# Reviewing a minibinder against a protein adenylyltransferase

Target, a protein adenylyltransferase or one domain of it: MSLYADVLEKRDDILRIAAGHGARTVRLFGSVVRGEETPESDIDLLVEFEPGRNLLDHVALVQDLENLLGRTVDVVTEGGLHWYIRDRIHREAVPL

Starting minibinder, 63 residues in three helices: DFRRFRRYYREFMRLAREVLEELRETKTPEEILEEILRRYIEYAAESEEGDEAAELAENMIYL

Backbone model:
């Protein structure tokens, strides 16, 4: 089963965990979306948090998702995107 | 570029996790966030890329 298919299989759980930490949207990007992943690839997510959330909500989300998925998960926020890479990520990101 | 962003992101998140684990039983959320920022700024000051790293930290503390 591809990493992408594995993520989709757990989609409802991912969205539930994200909502529990105040995430409004969750999009997948990076090597998994481009079909370039390896068995050691990370899962890259772009997330928008509701107002009032902070780094601690972000850290907790990452920890819970890593526990669910059994591998490293990088969660990038809209506010944390460098303007230089924002367009690339937005072009390839796919809603969950 | 994106590799540099990813390196800063992972360094920052690693520090954030360490501070949270160290302090969560004794400090308020606000105190923990302040300590994370303080330690990361010190870390960034020792780096030639310190301005870029500090910008990232400010963008990641408050969502």
């Amino acid at each position: 089963m591809s990493l992408y298919a594995d993520v989709l299989e757990k989609r409802d759980d991912i969205l539930r965990i994200a909502a529990g930490h105040g995430a409004r949207t969750v999009r997948l990007f990076g090597s998994v979306v481009r079909g370039e992943e390896t068995p050691e690839s990370d899962i890259d997510l772009l997330v928008e948090f509701e107002p009032g959330r902070n780094l601690l909500d972000h850290v907790a989300l990452v920890q819970d998702l890593e526990n669910l998925l059994g591998r490293t998960v990088d969660v990038v926020t809209e506010g944390g995107l460098h303007w230089y890479i924002r367009d690339r990520i937005h072009r390839e990101a796919v809603p969950l | 570029d994106f590799r540099r962003f990813r390196r800063y992101y992972r360094e920052f998140m690693r520090l954030a996790r360490e501070v949270l684990e160290e302090l969560r039983e004794t400090k308020t959320p606000e105190e923990i966030l302040e300590e994370i920022l303080r330690r990361y700024i010190e870390y960034a000051a020792e780096s030639e890329e310190g301005d870029e790293a500090a910008e990232l930290a400010e963008n990641m503390i408050y969502l």

The target's site includes a hydrophobic helix face (Leu55, Leu56, Val59), a neighbouring patch around Phe49 and Thr77, and a largely nonpolar stretch from Val76 to Ile89. Its Asp42, Asp44, Glu66 and Asp74 supply negative charge. The binder meets this surface mainly through helix 1, joined by helix 2 and its C-terminus.

All structures and binding effects here are predicted by a model, and none comes from experiment. Each design is compared with the template, the best design up to that point.

## Asp1→Ser and Ile61→Leu

Swapping Asp1→Ser and Ile61→Leu together leaves predicted binding about the same. Binder Asp1 only grazes target Tyr84 and Ile85, while Ser1 makes a backbone hydrogen bond to Tyr84. Binder Leu61 keeps the backbone hydrogen bond with target Leu55 and also rests against that residue. These added contacts bring no net advantage, and neither swap is kept.

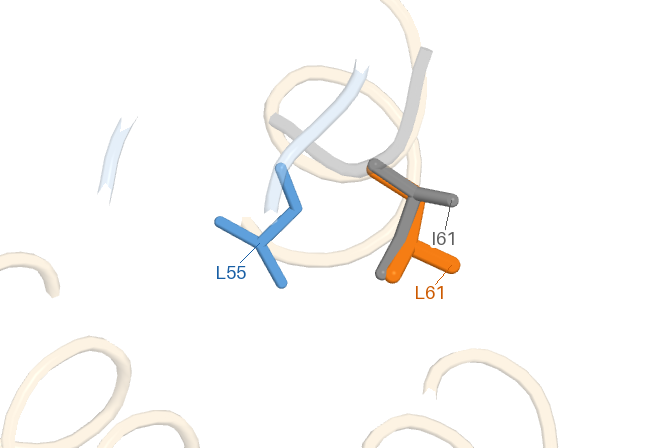
Ile61→Leu beside target Leu55, with the old side chain gray, the new one orange and the target blue. The close-ups each come from a single predicted structure, whose polar contacts are dashed; the discussion ignores those that don't recur across predictions.

## Ala16→Ser and Leu33→Ala

The design with Ala16→Ser and Leu33→Ala ranks lower. On helix 2, Leu33 covers target Asn54, Leu55 and Leu56, where alanine finds no lasting contact. On helix 1, serine loosens Ala16's contact with target Leu55. Binder Leu20 gains packing, but Ile61 loses its backbone hydrogen bond. Poorer nonpolar cover of target Leu55 is a likely cause, and either swap could contribute.

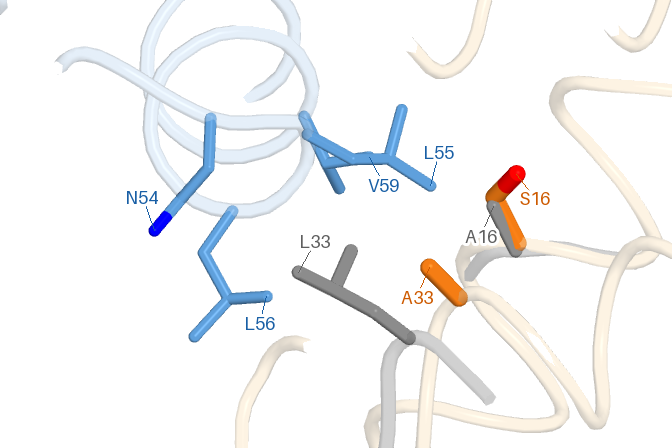
Leu33→Ala and Ala16→Ser with target Asn54, Leu55, Leu56 and Val59.

## Arg17→Met

Arg17→Met is expected to make little difference. The helix 1 arginine forms a salt bridge with target Glu66, whereas methionine lies against target Val59, Val62 and Gln63. Either the packing offsets the lost charge pair or neither matters much. The template stands.

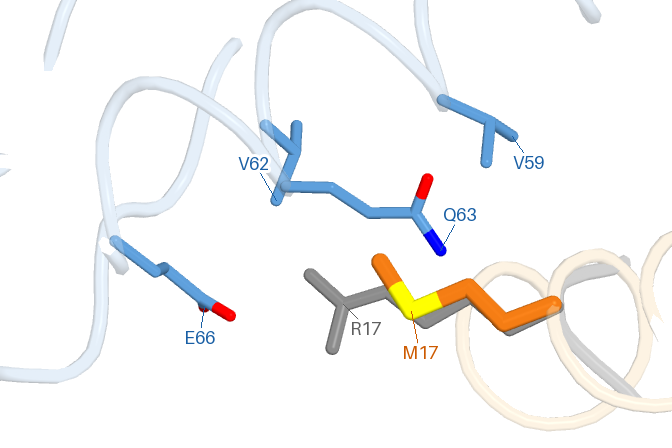
Arg17→Met among target Val59, Val62, Gln63 and Glu66.

## Ala16→Trp and Leu63→Gln

With Ala16→Trp and Leu63→Gln, the design is far less likely to bind, by the model. In the template, Ala16 sits against target Leu55, and the terminal Leu63 nestles among target Phe49, Arg53, Asn54 and Thr77. The variant cannot be placed reliably, so its contacts are unknown. Tryptophan may be too large for an alanine's space, but this pair does not separate the two effects.

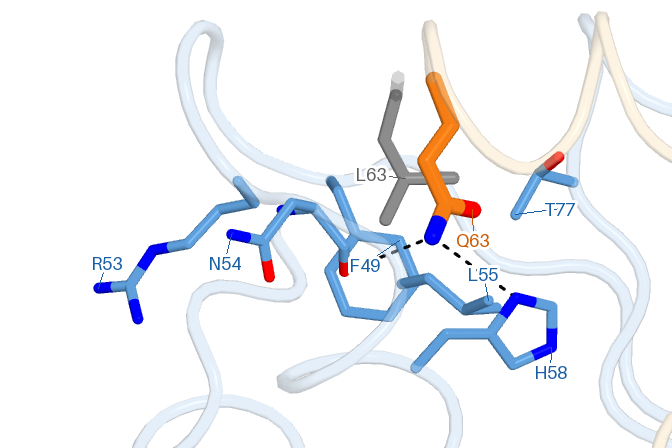
Leu63→Gln with target Phe49, Arg53, Asn54 and Thr77.

## Arg17→Ala

Arg17→Ala ranks level with the template and is not kept. The salt bridge to target Glu66 disappears, and alanine only brushes target Val59 and Gln63, while binder Ile32 picks up target Leu56. Since both methionine and alanine are tolerated, this salt bridge appears dispensable.

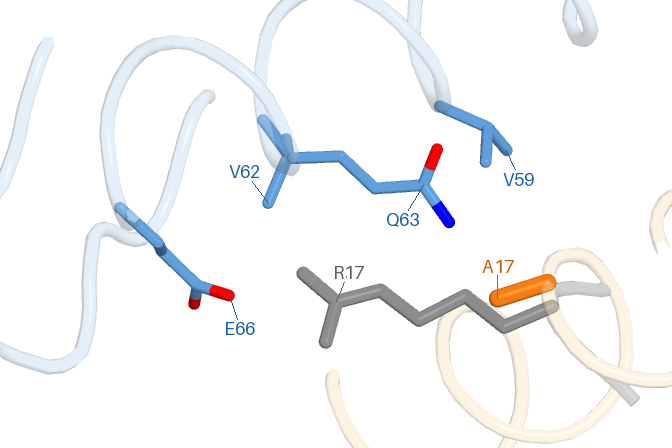
Arg17→Ala near target Val59, Gln63 and Glu66.

## Leu20→Met

Predicted binding is essentially unchanged by Leu20→Met. The helix 1 leucine hardly reaches target Leu56 and Val59, and the longer methionine settles against both. The cost of ordering a flexible side chain may cancel that gain. Leucine stays.

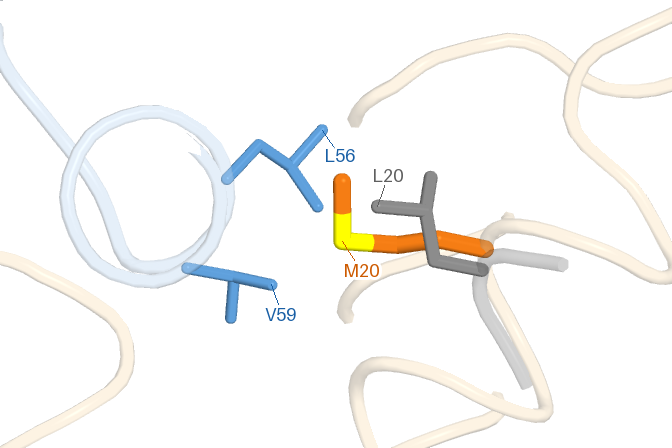
Leu20→Met facing target Leu56 and Val59.

## Met60→Ile

Met60→Ile is predicted to impair binding. At this helix 3 position, both side chains make only glancing contact with target Leu55 and His58, so the contacts do not explain the drop. Isoleucine branches close to the backbone and might fit the helix less well.

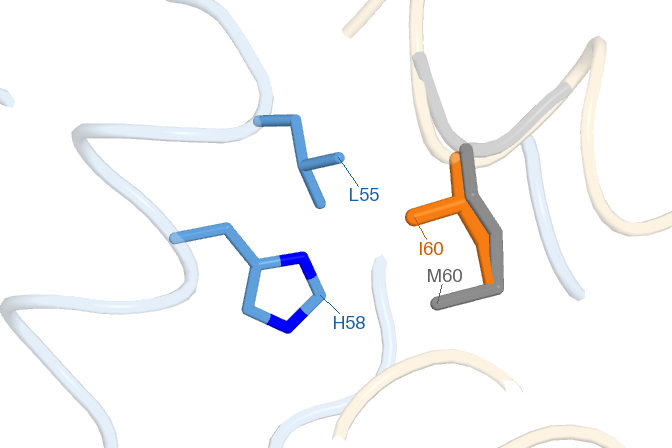
Met60→Ile near target Leu55 and His58.

## Phe5→Val

Phe5→Val is expected neither to help nor to hurt. On helix 1, phenylalanine touches target Val76 and Ile85, while valine touches His82 and Ile85. Binder Tyr9 gives up target Asp74 and Val75 for a hydrogen bond to the target's Gly80 backbone, and binder Phe2 and Arg6 gain contacts. This rearrangement may compensate for the missing ring. The template is unchanged.

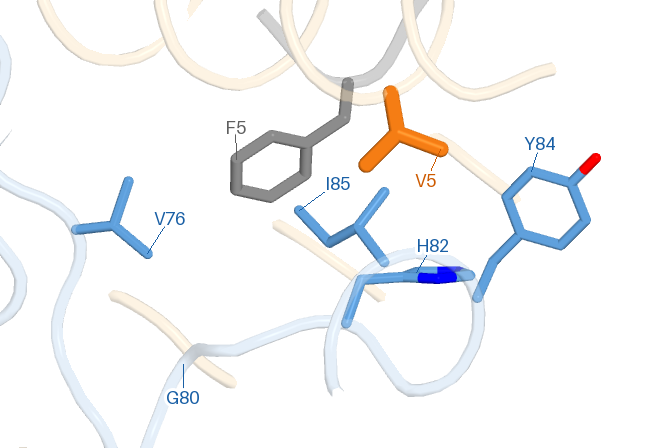
Phe5→Val with target Val76, Gly80, His82 and Ile85.

## Phe5→Trp

Phe5→Trp is predicted to improve binding. Tryptophan retains target Val76 and Ile85, reaches Leu81 and forms a hydrogen bond to the Gly80 backbone. Binder Phe2, Tyr9 and Met13 also gain packing. The indole probably suits this spot because it combines a broad nonpolar face with a hydrogen bond donor that phenylalanine lacks. This design becomes the template.

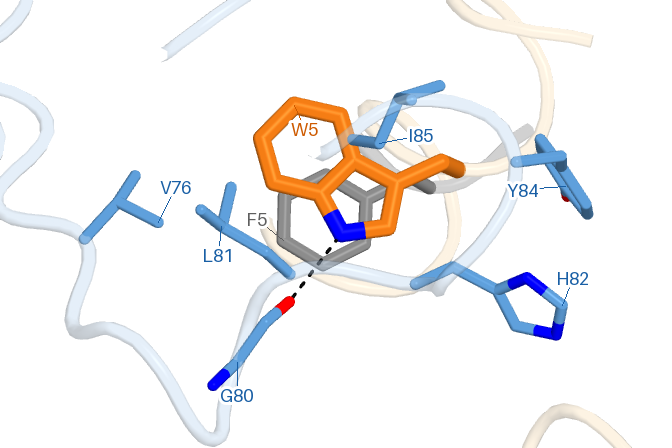
Phe5→Trp with target Val76, Gly80, Leu81 and Ile85.

## Met13→Leu and Leu63→Gln

Combining Met13→Leu with Leu63→Gln leaves the ranking about the same, and neither is carried forward. On helix 1, Met13 spans target Leu55, His58 and Val59, but leucine retains only His58. Binder Gln63 preserves the old packing and the backbone hydrogen bond with target Arg53, adding a hydrogen bond to Thr77. Glutamine's acceptance here points to Ala16→Trp as the likelier problem in the earlier pair, though the backgrounds differ.

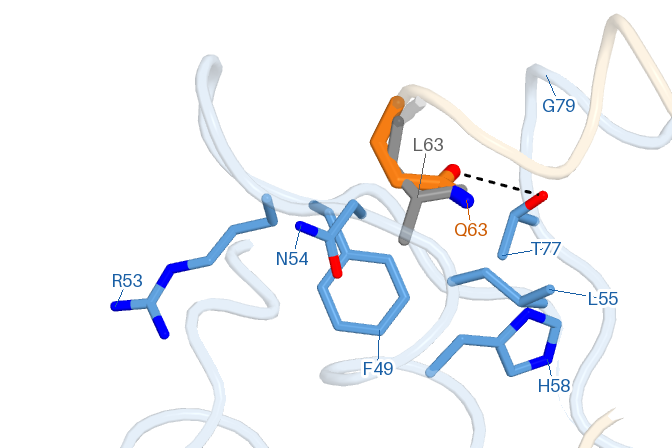
Leu63→Gln among target Phe49, Arg53, His58 and Thr77.

## Asp1→Leu

Asp1→Leu is expected to hurt. The N-terminal aspartate has little contact with the target, whereas leucine leans on target His82 and Tyr84. Meanwhile binder Glu52 loses its hydrogen bond to target Tyr84, and binder Met60 leaves target Gly80. The new contact may displace more useful ones.

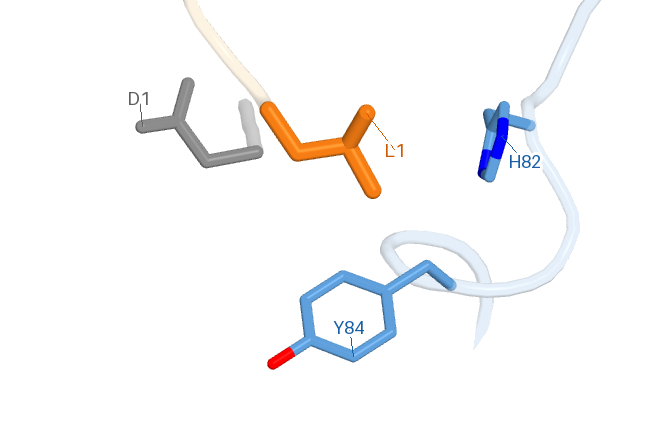
Asp1→Leu beside target His82 and Tyr84.

## Trp5→Asp

Trp5→Asp makes the design less likely to bind, by the model. Aspartate touches target Trp83 but gives up tryptophan's hold on Val76, Leu81, Ile85 and the Gly80 backbone. Binder Tyr9, Met13 and Ala16 lose packing too. A short, charged side chain seems poorly matched to this nonpolar patch, where even the small but hydrophobic valine is tolerated.

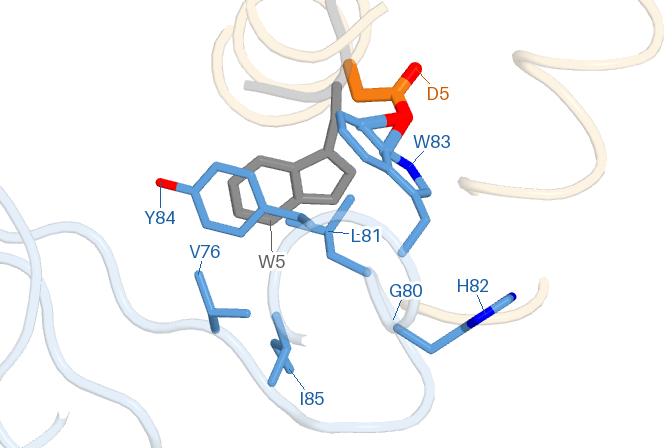
Trp5→Asp with target Val76, Leu81, Trp83 and Ile85.

## Leu33→Asp

The Leu33→Asp design ranks lower. Leucine's cover of target Asn54, Leu55 and Leu56 shrinks to a faint contact with Leu55, which also loses binder Met13, Ala16 and Ile36. Burying a carboxylate is costly, and together with the earlier design containing Ala33, this suggests that leucine supports a whole hydrophobic cluster.

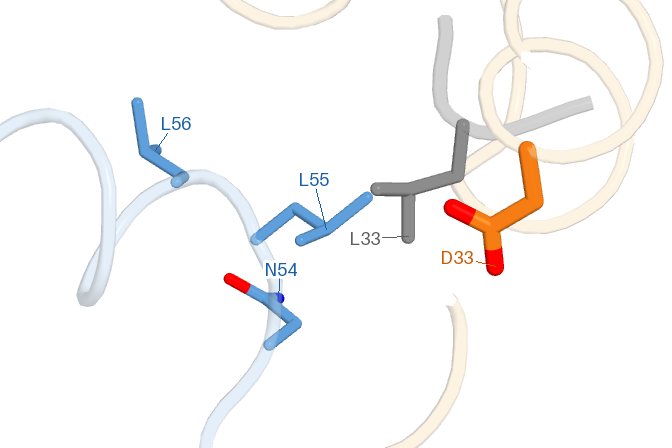
Leu33→Asp facing target Asn54, Leu55 and Leu56.

## Phe2→Met and Ile36→Lys

Together, Phe2→Met and Ile36→Lys are predicted to impair binding severely. In the template, Phe2 on helix 1 lies against target Ile85, Arg88 and Ile89, and Ile36 on helix 2 meets target Leu55. The model finds no dependable arrangement for the variant. Losing an aromatic ring and placing a charge beside target Leu55 are both plausible causes, and neither is isolated.

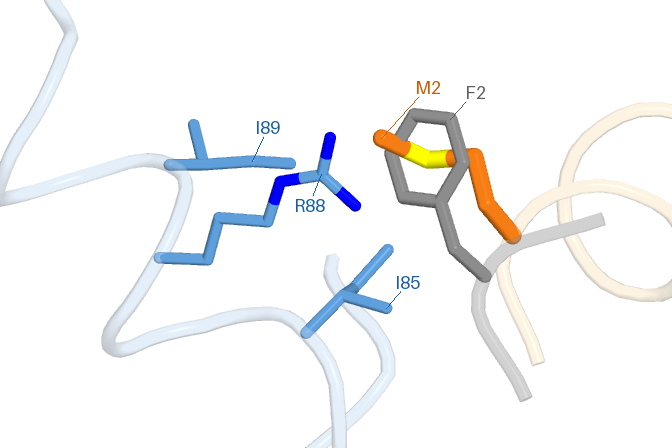
Phe2→Met with target Ile85, Arg88 and Ile89.

## Arg3→Ala and Leu63→Phe

The design carrying Arg3→Ala and Leu63→Phe ranks far higher. Neither residue at binder position 3 holds a lasting contact with the target. Phe63 keeps leucine's packing against target Phe49, Arg53, Asn54 and Thr77, preserves the Arg53 backbone hydrogen bond and extends to His58. Binder Trp5, Pro29 and Ile61 gain packing with target Tyr84, Leu56 and Leu55, respectively, while binder Met13 loses target Val59.

The ring plausibly fills this partly aromatic patch more completely, although alanine could also contribute by stabilizing helix 1. Both swaps join Trp5 in the template.

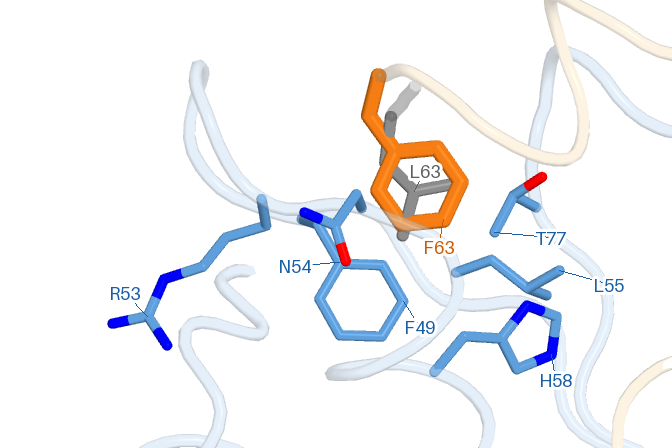
Leu63→Phe among target Phe49, Arg53, Asn54, His58 and Thr77.

## Leu56→Met

On the binder's helix 3, Leu56→Met is expected to hurt. Leucine rests against target His82, while methionine meets Gly80 instead. Binder Tyr9 loses its own contact with that glycine, and binder Trp5 loses target Tyr84. Methionine may be intruding on space that helix 1 already uses.

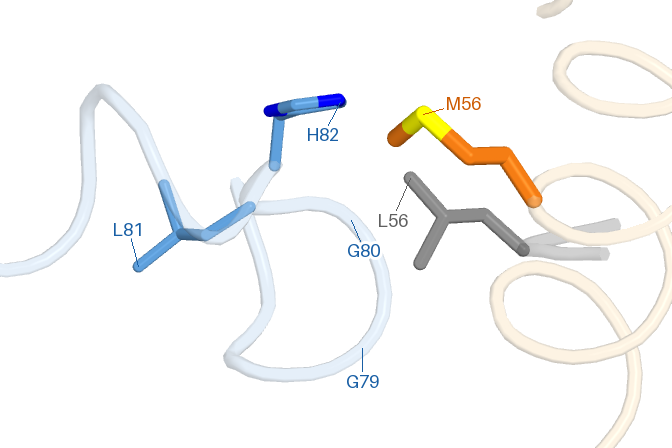
Binder Leu56→Met beside target Gly79, Gly80, Leu81 and His82.

## Pro29→Phe

By the model, Pro29→Phe makes binding far less likely. Proline on helix 2 touches target Leu56, and phenylalanine spreads across target Asn54, Leu55 and Leu56. However, binder Leu33 loses target Asn54 and Leu56, and binder Met13 loses target Leu55. The ring appears to crowd out existing packing, and removing proline may also alter the local backbone.

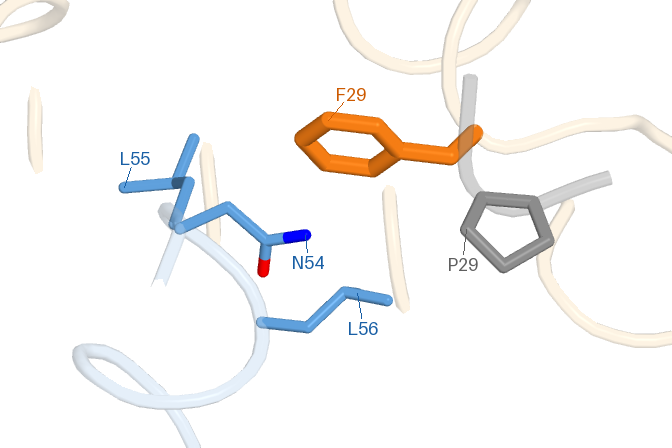
Pro29→Phe facing target Asn54, Leu55 and Leu56.

## Ile61→Leu

On its own, Ile61→Leu ranks lower. Both helix 3 residues lie against target Leu55 and share a backbone hydrogen bond with it. Elsewhere, binder Tyr9 trades target Gly80 for Asp74, and binder Met13 and Leu56 gain contacts, none of which clearly explains the drop. The earlier neutral result involves a different template and an accompanying Asp1→Ser, so context may matter.

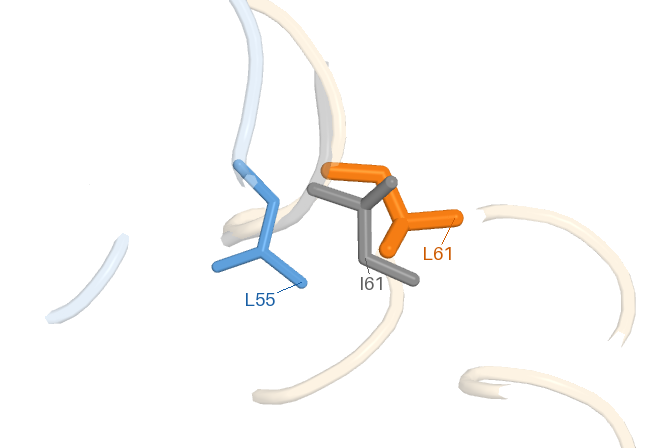
Ile61→Leu next to target Leu55.

## Phe2→Glu

Phe2→Glu is predicted to impair binding. Glutamate forms a salt bridge with target Arg88 in place of the ring's packing across Ile85, Arg88 and Ile89. Binder Trp5 and Tyr9 shift their contacts, and binder Met13 loses target Leu55. The charge pair probably cannot repay the loss of nonpolar cover.

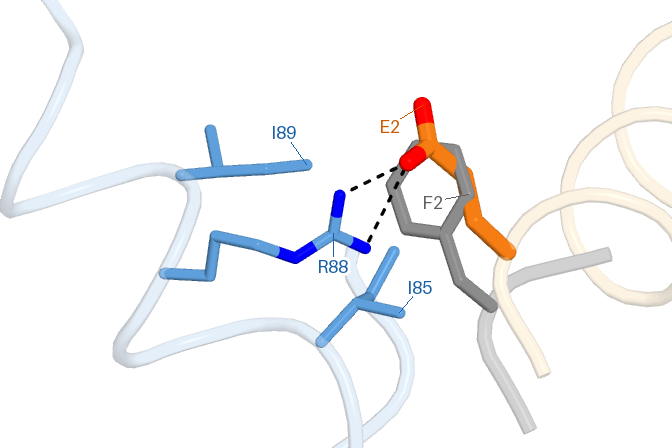
Phe2→Glu with target Ile85, Arg88 and Ile89.

## The resulting design: Arg3→Ala, Phe5→Trp and Leu63→Phe

The best design overall is: DFARWRRYYREFMRLAREVLEELRETKTPEEILEEILRRYIEYAAESEEGDEAAELAENMIYF

It carries Arg3→Ala, Phe5→Trp and Leu63→Phe, ranks far higher than the start and has a confidently predicted interface.

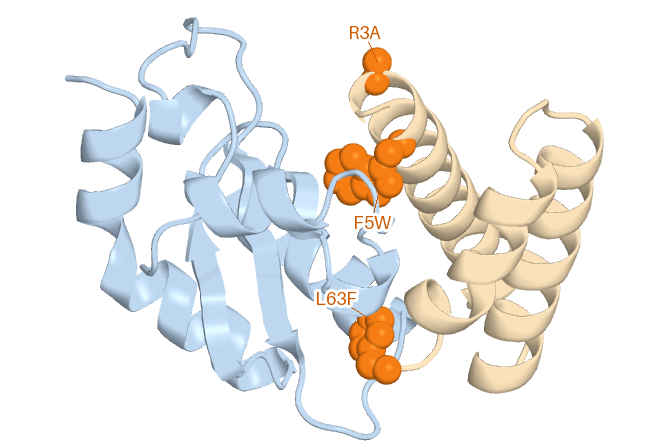
The whole complex, with the target pale blue, the binder pale orange and the side chains from Arg3→Ala, Phe5→Trp and Leu63→Phe as orange spheres.

## What this target wants from a binder

The predictions favor aromatic side chains near both ends of the binder chain. Phe2 covers target Ile85 and Ile89, and Trp5 combines nonpolar packing with a hydrogen bond to target Gly80. Phe63, whose gain is seen only alongside Ala3, fills the patch by target Phe49 and His58.

They also favor a close hydrophobic fit around target Leu55 and Leu56, supplied by binder Phe12, Met13, Ala16, Pro29, Leu33 and Ile36. Positions 16 and 29 appear best kept small, and 33 and 36 nonpolar. Binder Ile61 and Phe63 form backbone hydrogen bonds with target Leu55 and Arg53. On helix 3, binder Leu56, Met60 and Ile61 are each preferred to the conservative replacement tried.

Binder Arg6 and Arg10 pair with the target's Asp42, Asp44 and Asp74 cluster, and binder Tyr9 bonds to the backbone of target Val75, but no swap tests their importance. Binder positions 17 and 20 tolerate the alternatives tried without predicted gain.

The model disfavors acidic residues at binder positions 2, 5 and 33, and possibly lysine at 36. It also argues against added hydrophobic bulk that costs neighbours their contacts, as with leucine at position 1 or phenylalanine at 29. Larger side chains fare best where they extend the existing packing and leave the surrounding interface largely intact.